Changing an antibody Fv against an ATP synthase subunit

The target is the ATP synthase F1 complex delta/epsilon subunit N-terminal domain-containing protein from the Parcubacteria group.

Target sequence: MYLHIYTLAKPVFFEEAQSVRLKTAVGELTILDNHRPLIAPVEKGTITVVDKRGKESTFETEGGTLEVRAGNEVNILAG

Starting Fv, with heavy (HC) and light (LC) chains each numbered sequentially: VH: EVQLVESGGGLVQPGGSLRLSCAASGYTISYYETHWVRQAPGKGLEWVARVIDNEGIESYNQKFKGRFTLSVDNSKNTAYLQMNSLRAEDTAVYYCARPKMMWWGQGTLVTVSS VL: DIQMTQSPSSLSASVGDRVTITCRSSQSLLYKGFYDVLHWYQQKPGKAPKLLIYTASILQSGVPSRFSGSGSGTDFTLTISSLQPEDFATYFCSQSYSDPVTFGQGTKVEIK

Backbone model:
Amino acid sequence: MYLHIYTLAKPVFFEEAQSVRLKTAVGELTILDNHRPLIAPVEKGTITVVDKRGKESTFETEGGTLEVRAGNEVNILAG
Amino acid sequence: EVQLVESGGGLVQPGGSLRLSCAASGYTISYYETHWVRQAPGKGLEWVARVIDNEGIESYNQKFKGRFTLSVDNSKNTAYLQMNSLRAEDTAVYYCARPKMMWWGQGTLVTVSS
Amino acid sequence: DIQMTQSPSSLSASVGDRVTITCRSSQSLLYKGFYDVLHWYQQKPGKAPKLLIYTASILQSGVPSRFSGSGSGTDFTLTISSLQPEDFATYFCSQSYSDPVTFGQGTKVEIK
């Protein structure tokens, strides 16, 4: 999936990813390839990304917005 | 490794038909947008169409109204562009590309001539 | 349709020069406050286009750092900070904000 993670002022992650795991208002989610479209508030916590090579990266957030789009694109605006 | 390989180009007479293929490897083609873009000799790039097979989404440049049709065969991980009622102005190299057009195939030449 | 206008149509430059190419869209390309859906491509004769800059400002992996993109909304710029021999090519901007996807007319960069 194409994963885009922004902070308010700058991009933090703009690559393909195998997965992203984060806390949302509806619970902890792991987004994989071809996830159904959704929009959800992001809760305070750790965003965990596994890239296409299997490398894990983590980003801390105070909250934000998750958008999963058709065509395997995931956007996260993190605070 | 992501790869896209176009095939099916060739010489065809006006009014004829061709089906172009875009064979994808390194990813599942139905999860992502597949675009077709063409370039006439010595000219710029012109978008033809896109498909997101798993979402049932197809969009066409209205310039080609009703003449071109997209499809996907998931068992072959391949997208197709069916071109009908071909005209001389359709002569171009046809590329398939994955969004955001990061990966392009090498192109396949379509020549429409008497 | 969103029209993309590049300037200049061609330019001549020497190795080591700073080169600036502009692209203007007829409508804003900013998607929901996330990013501008504007991309820059390089194309050499007989080859497929190659992505350089993704979403106005993100350098594609494997592209030299002398390439940079800037701008937002309707006005965008591709900059090559120190032109190299391999950079002589045609450059295109494109938008995929809305269908149909449209391209600028191209800018040919030639050796002076």

Every structure and binding outcome here is predicted from a model, and none is measured.

We begin with HC Y31L, N54T, E55I and R98F. HC Y31 rests on target D33 and N34, HC N54 grazes N34, HC E55 lies against A70, and HC R98 bonds to Y2 and E16. All told, this mutant is predicted to bind much more weakly. It has no reliable pose, so we cannot trace the cause.

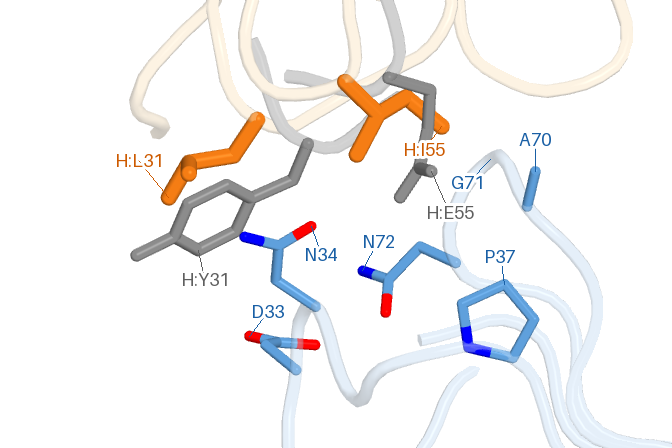
HC E55I and Y31L overlaid on the parent pose near target D33, N34 and A70, with old side chains gray, new ones orange and target residues blue. Here and below, any dashes link polar atoms that lie close in one sampled model; the text goes by what most predictions agree on, which may be fewer bonds.

Next come HC Y32W and M102Y with LC Y31S and F34L. HC Y32 hydrogen-bonds to target M1, E16 and N72, and HC M102 touches Y2. LC Y31 bonds to target E67 and R69, while LC F34 lies across E67 and L77. The predicted outcome is a large loss of affinity, with no convincing pose. Reshaping three aromatic contacts at once may be too disruptive.

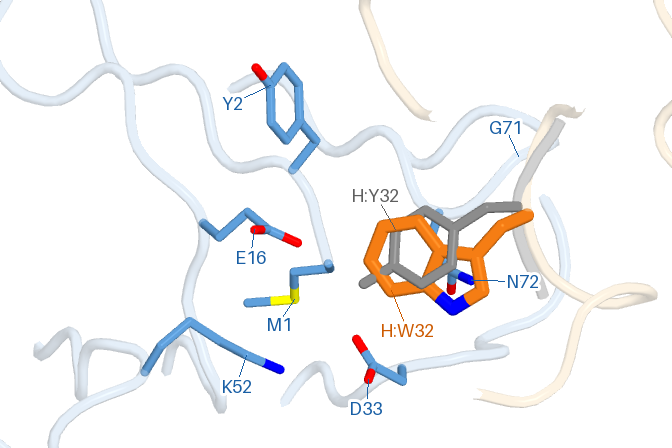
HC Y32W near target M1, Y2, E16 and N72.

Now take HC Y32V and E55Q with LC Y35F. The HC pair contacts the target around M1 and A70, and LC Y35 hydrogen-bonds to target R69 and E73. For this binder, the changes are predicted to hinder binding severely. Placement is again uncertain; losing two bonding hydroxyls is a plausible cause.

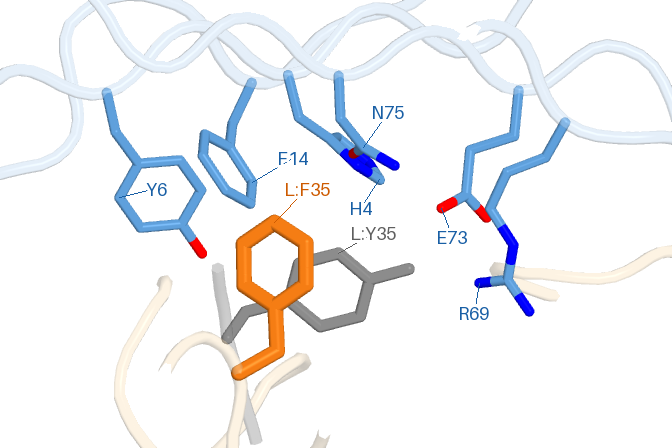
LC Y35F overlaid on the parent pose near target Y6, R69 and E73.

Consider HC E33D and P99Y. HC E33 has no lasting contact, and HC P99 reaches target Y2 through a backbone hydrogen bond. Overall, the mutant is predicted to bind more strongly, and it becomes the parent sequence. HC Y99 packs against target Y2 and E73 and hydrogen-bonds to H4 and E73, whereas HC D33 only brushes G71. Tyrosine probably suits these partly polar strands by offering both a ring and a hydroxyl, though neither change is tested alone.

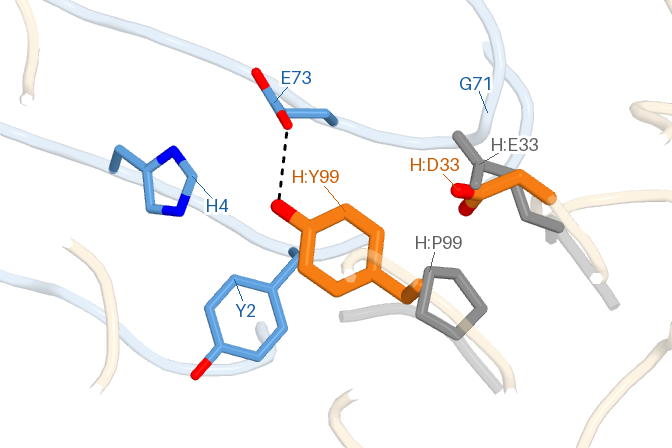
HC P99Y and E33D near target Y2, H4, G71 and E73.

The next mutant combines HC N54R with LC Y35F and Y54M. HC N54 grazes target N34, LC Y35 bonds to R69 and E73, and LC Y54 contacts Y2, H4 and F14. The prediction is a loss of affinity. LC F35 packs against target Y6 and N75 without the hydrogen bonds, and LC M54 retains only F14. HC R54 bonds to the target N34 backbone but approaches R36. Lost polar bonds and charge repulsion may both contribute.

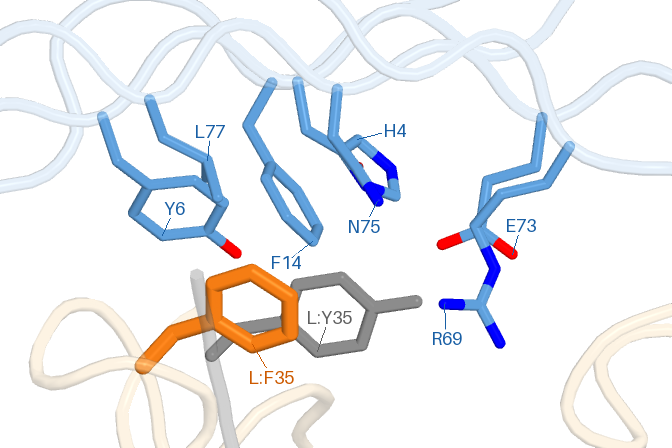
LC Y35F near target Y6, R69, E73 and N75.

Turn to HC Y32R and Y99R with LC T55E. HC Y32 bonds to target E16 and N72, HC Y99 to H4 and E73, and LC T55 touches F14. These changes are predicted to hinder binding greatly, and no dependable pose emerges. Nearby glutamates apparently do not ensure that arginine can replace a packed ring.

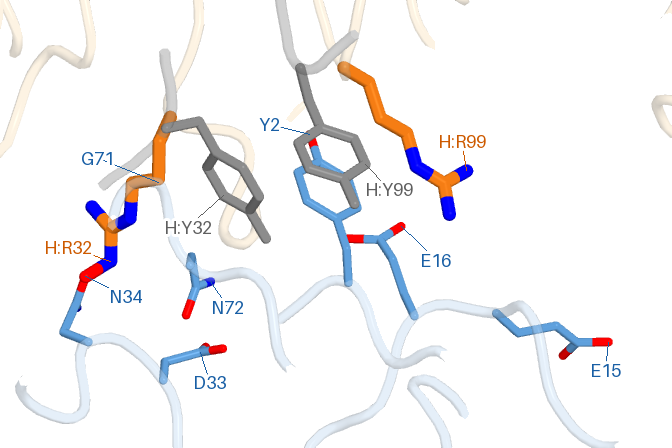
HC Y32R and Y99R near target Y2, E16 and N72.

Now we make HC Y31T with LC Y31H, V37E and I58V. HC Y31 contacts target D33, N34 and N72, and LC Y31 bonds to E67 and R69. LC V37 has no steady partner, and LC I58 touches target P11 and F14. Taken together, the mutant is predicted to bind more strongly and becomes the parent sequence. LC E37 forms a salt bridge with target R69, while LC H31 still bonds to E67. HC T31 keeps a backbone bond to target N72, and LC V58 meets Y6 and F14. Pairing the arginine with an acid is an attractive explanation, but the four changes share the credit.

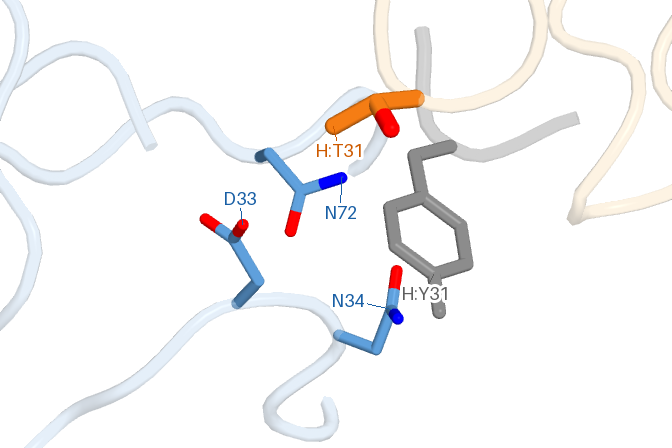
HC Y31T near target D33, N34 and N72.

Next are HC Y32E and I57V with LC V58P. HC Y32 sits among target M1, Y2, E16 and N72, HC I57 brushes A70, and LC V58 touches Y6 and F14. The predicted result is lower affinity. HC E32 only skims the target, HC V57 loses contact, and LC P58 trades target Y6 for P11. Glutamate probably cannot supply the ring's packing, and it may be repelled by target E16.

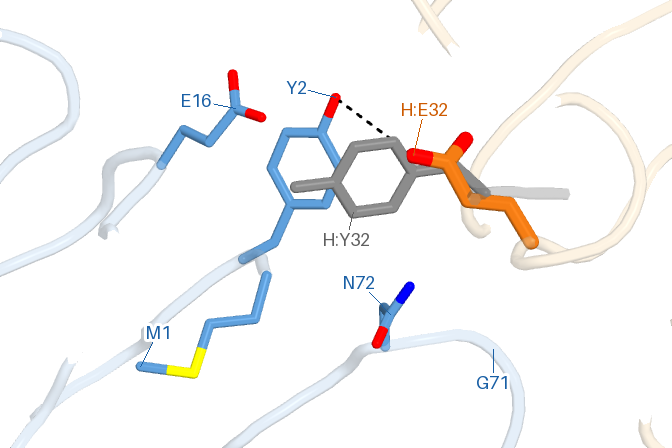
HC Y32E near target M1, Y2, E16 and N72.

Take HC Y32H and R98L, which replace two partners of target E16, one a hydrogen bond and the other a salt bridge. For this binder, the pair is predicted to hinder binding badly. No trustworthy pose results. Leaving the target's carboxylate without either partner may be costly.

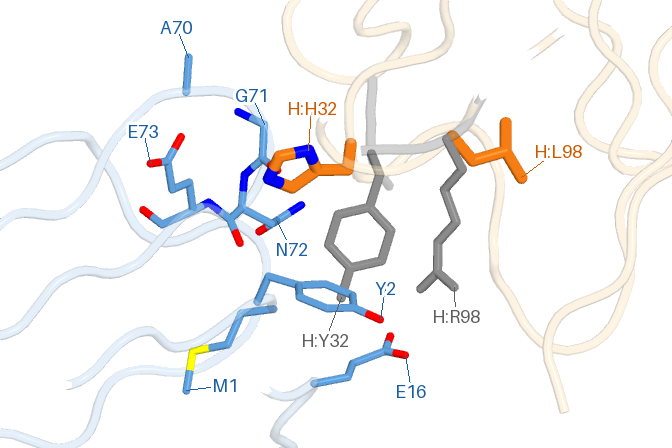
HC Y32H and R98L overlaid on the parent pose near target M1, Y2 and E16.

Consider HC D53V and N54S with LC V101I. Only HC N54 reaches the target, lightly, at N34. All told, the mutant is predicted to bind more strongly, so it becomes the parent sequence. The contacts do not explain this: HC S54 still just grazes target N34, and the other two make no steady contact. The bridge from HC R98 to target E16 even disappears, suggesting it is dispensable.

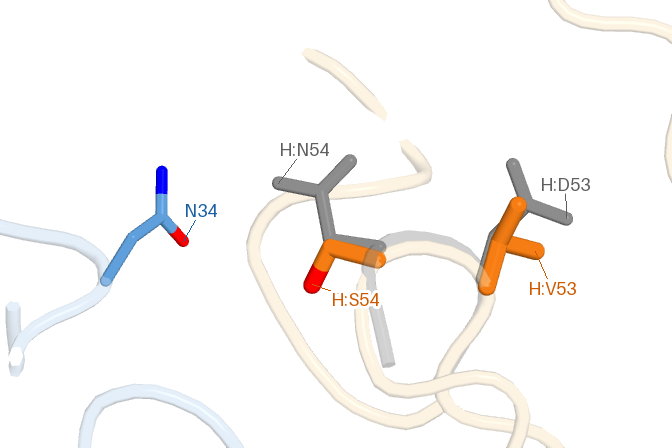
HC N54S and D53V near target N34.

Now we restore four starting residues through HC T31Y and S54N with LC H31Y and V58I. HC T31 bonds to target N72, HC S54 grazes N34, LC H31 contacts E67 and R69, and LC V58 touches Y6, P11 and F14. The predicted outcome is a large loss of affinity. Both tyrosines gain contacts, HC N54 packs against target N34, and LC I58 loses Y6. Meanwhile HC Y32 stops packing against target M1, Y2 and E16, so the bulkier residues may unseat it.

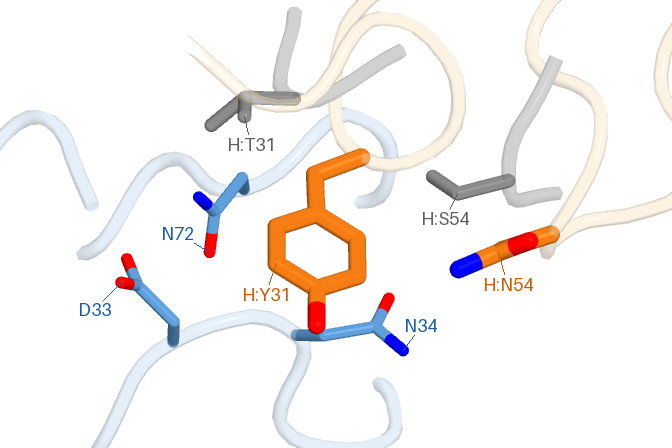
HC T31Y and S54N near target D33, N34 and N72.

The next changes are HC K100N and M102F with LC L29I and K32R. HC K100 bridges to target E73, close to the like-charged R69, and HC M102 touches Y2. LC K32 rests on target I39, and LC L29 has no steady contact. The set is predicted to hinder binding. HC F102 adds target F14 and LC R32 gains a bridge to E67, but HC N100 offers E73 only a hydrogen bond, and LC F34 leaves I39. Those losses may outweigh the gains.

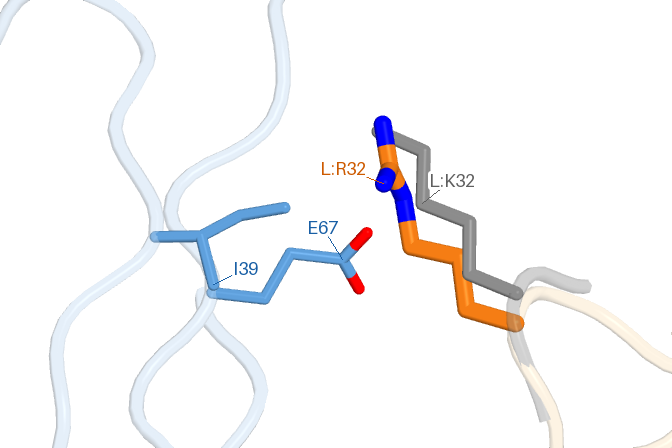
LC K32R near target I39 and E67.

Turn to HC Y32G and S54N with LC Y35F and E37A. HC Y32 fills its site beside target M1 and E16, and HC S54 grazes N34. LC Y35 bonds to target E67, R69 and N75, and LC E37 pairs with R69. Overall, the mutant is predicted to bind far more weakly. HC G32 hardly reaches the target, HC N54 packs against target N34, and LC F35 and A37 make no polar bonds. Stripping R69 of two partners probably compounds the missing ring.

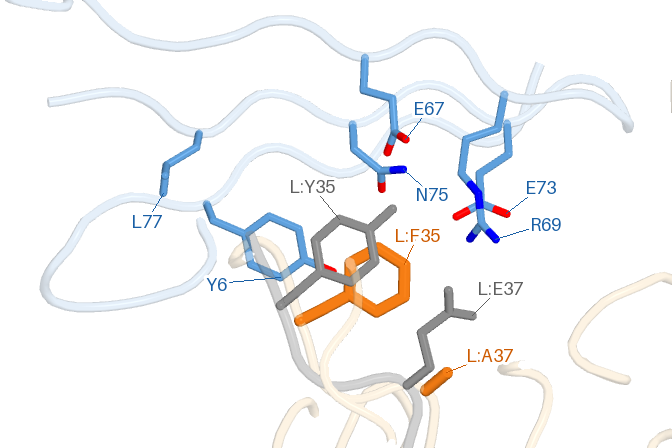
LC Y35F and E37A near target E67, R69 and N75.

Now take HC T31S and V53T with LC H31Y and K32L. HC T31 bonds to target N72, HC V53 has no steady contact, LC H31 meets E67 and R69, and LC K32 touches I39. The prediction is a steep drop in affinity. HC S31 keeps the backbone bond, but LC Y31 loses target R69, LC L32 only skims I39, and LC F34 leaves I39 and E67. The LC changes may disturb their loop's fit.

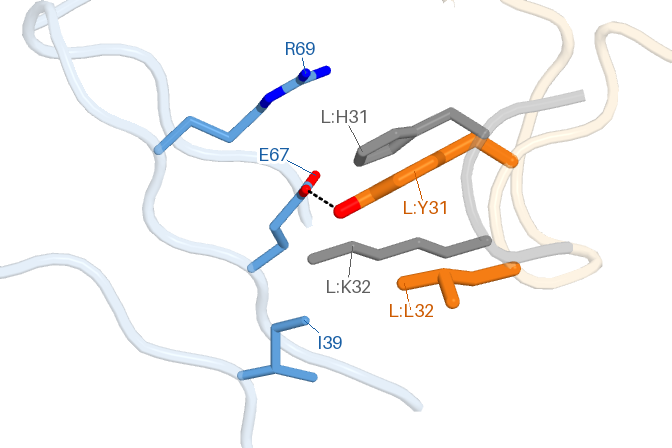
LC H31Y and K32L near target I39, E67 and R69.

Consider HC S54A and Y99T. HC S54 brushes target N34, while HC Y99 packs against Y2 and H4 and hydrogen-bonds to H4. For this binder, the pair is predicted to hinder binding greatly. HC A54 contacts the target much as serine does, but HC T99 loses all steady contact. Threonine is probably too short, which fits the earlier gain with tyrosine.

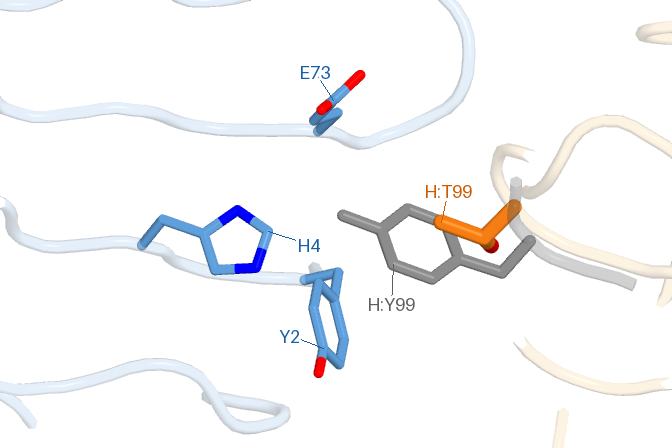
HC Y99T near target Y2, H4 and E73.

Next come HC E55D and M101P. HC E55 lies against target A70, and HC M101 has no steady partner. All told, the mutant is predicted to bind much more weakly. The shorter HC D55 loses target A70, HC P101 meets Y2, and the pose shifts. Proline may reshape the loop that carries HC Y99 and K100.

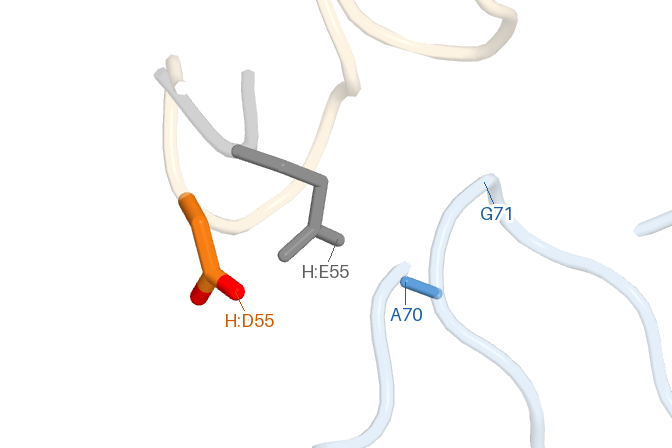
HC E55D near target A70 and G71.

The best design carries HC Y31T, E33D, D53V, N54S and P99Y with LC Y31H, V37E, I58V and V101I. It is predicted to bind far better than the start, with moderate confidence in the modeled interface.

Final sequence: VH: EVQLVESGGGLVQPGGSLRLSCAASGYTISTYDTHWVRQAPGKGLEWVARVIVSEGIESYNQKFKGRFTLSVDNSKNTAYLQMNSLRAEDTAVYYCARYKMMWWGQGTLVTVSS VL: DIQMTQSPSSLSASVGDRVTITCRSSQSLLHKGFYDELHWYQQKPGKAPKLLIYTASVLQSGVPSRFSGSGSGTDFTLTISSLQPEDFATYFCSQSYSDPITFGQGTKVEIK

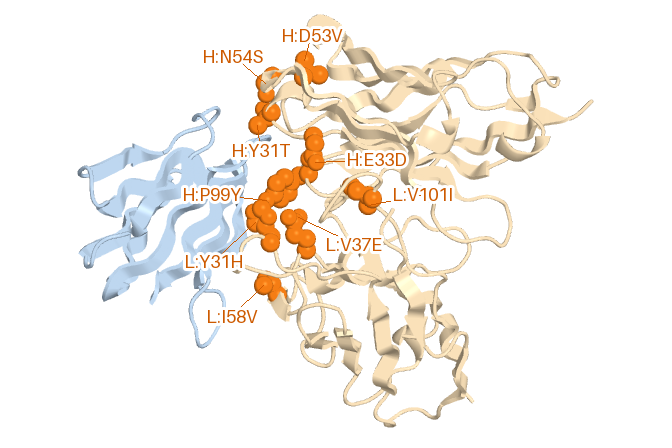
The final complex, with the target pale blue, the binder pale orange and side chains that differ from the start as orange spheres.

The predictions favor tyrosines that both pack and hydrogen-bond: HC Y32 at target M1, Y2 and E16, HC Y99 at Y2 and H4, and LC Y35 at Y6, E67, R69 and N75. They favor complementary charges, with LC E37 facing target R69 and HC K100 facing E73. Compact residues appear to suit HC 31 and 54 and LC 31 and 58, while LC F34 and Y54 supply aromatic packing around target L77 and F14. They disfavor replacing the three key tyrosines, even with other rings, and possibly proline at HC 101. Because every mutant combines changes, each single-position preference remains an inference.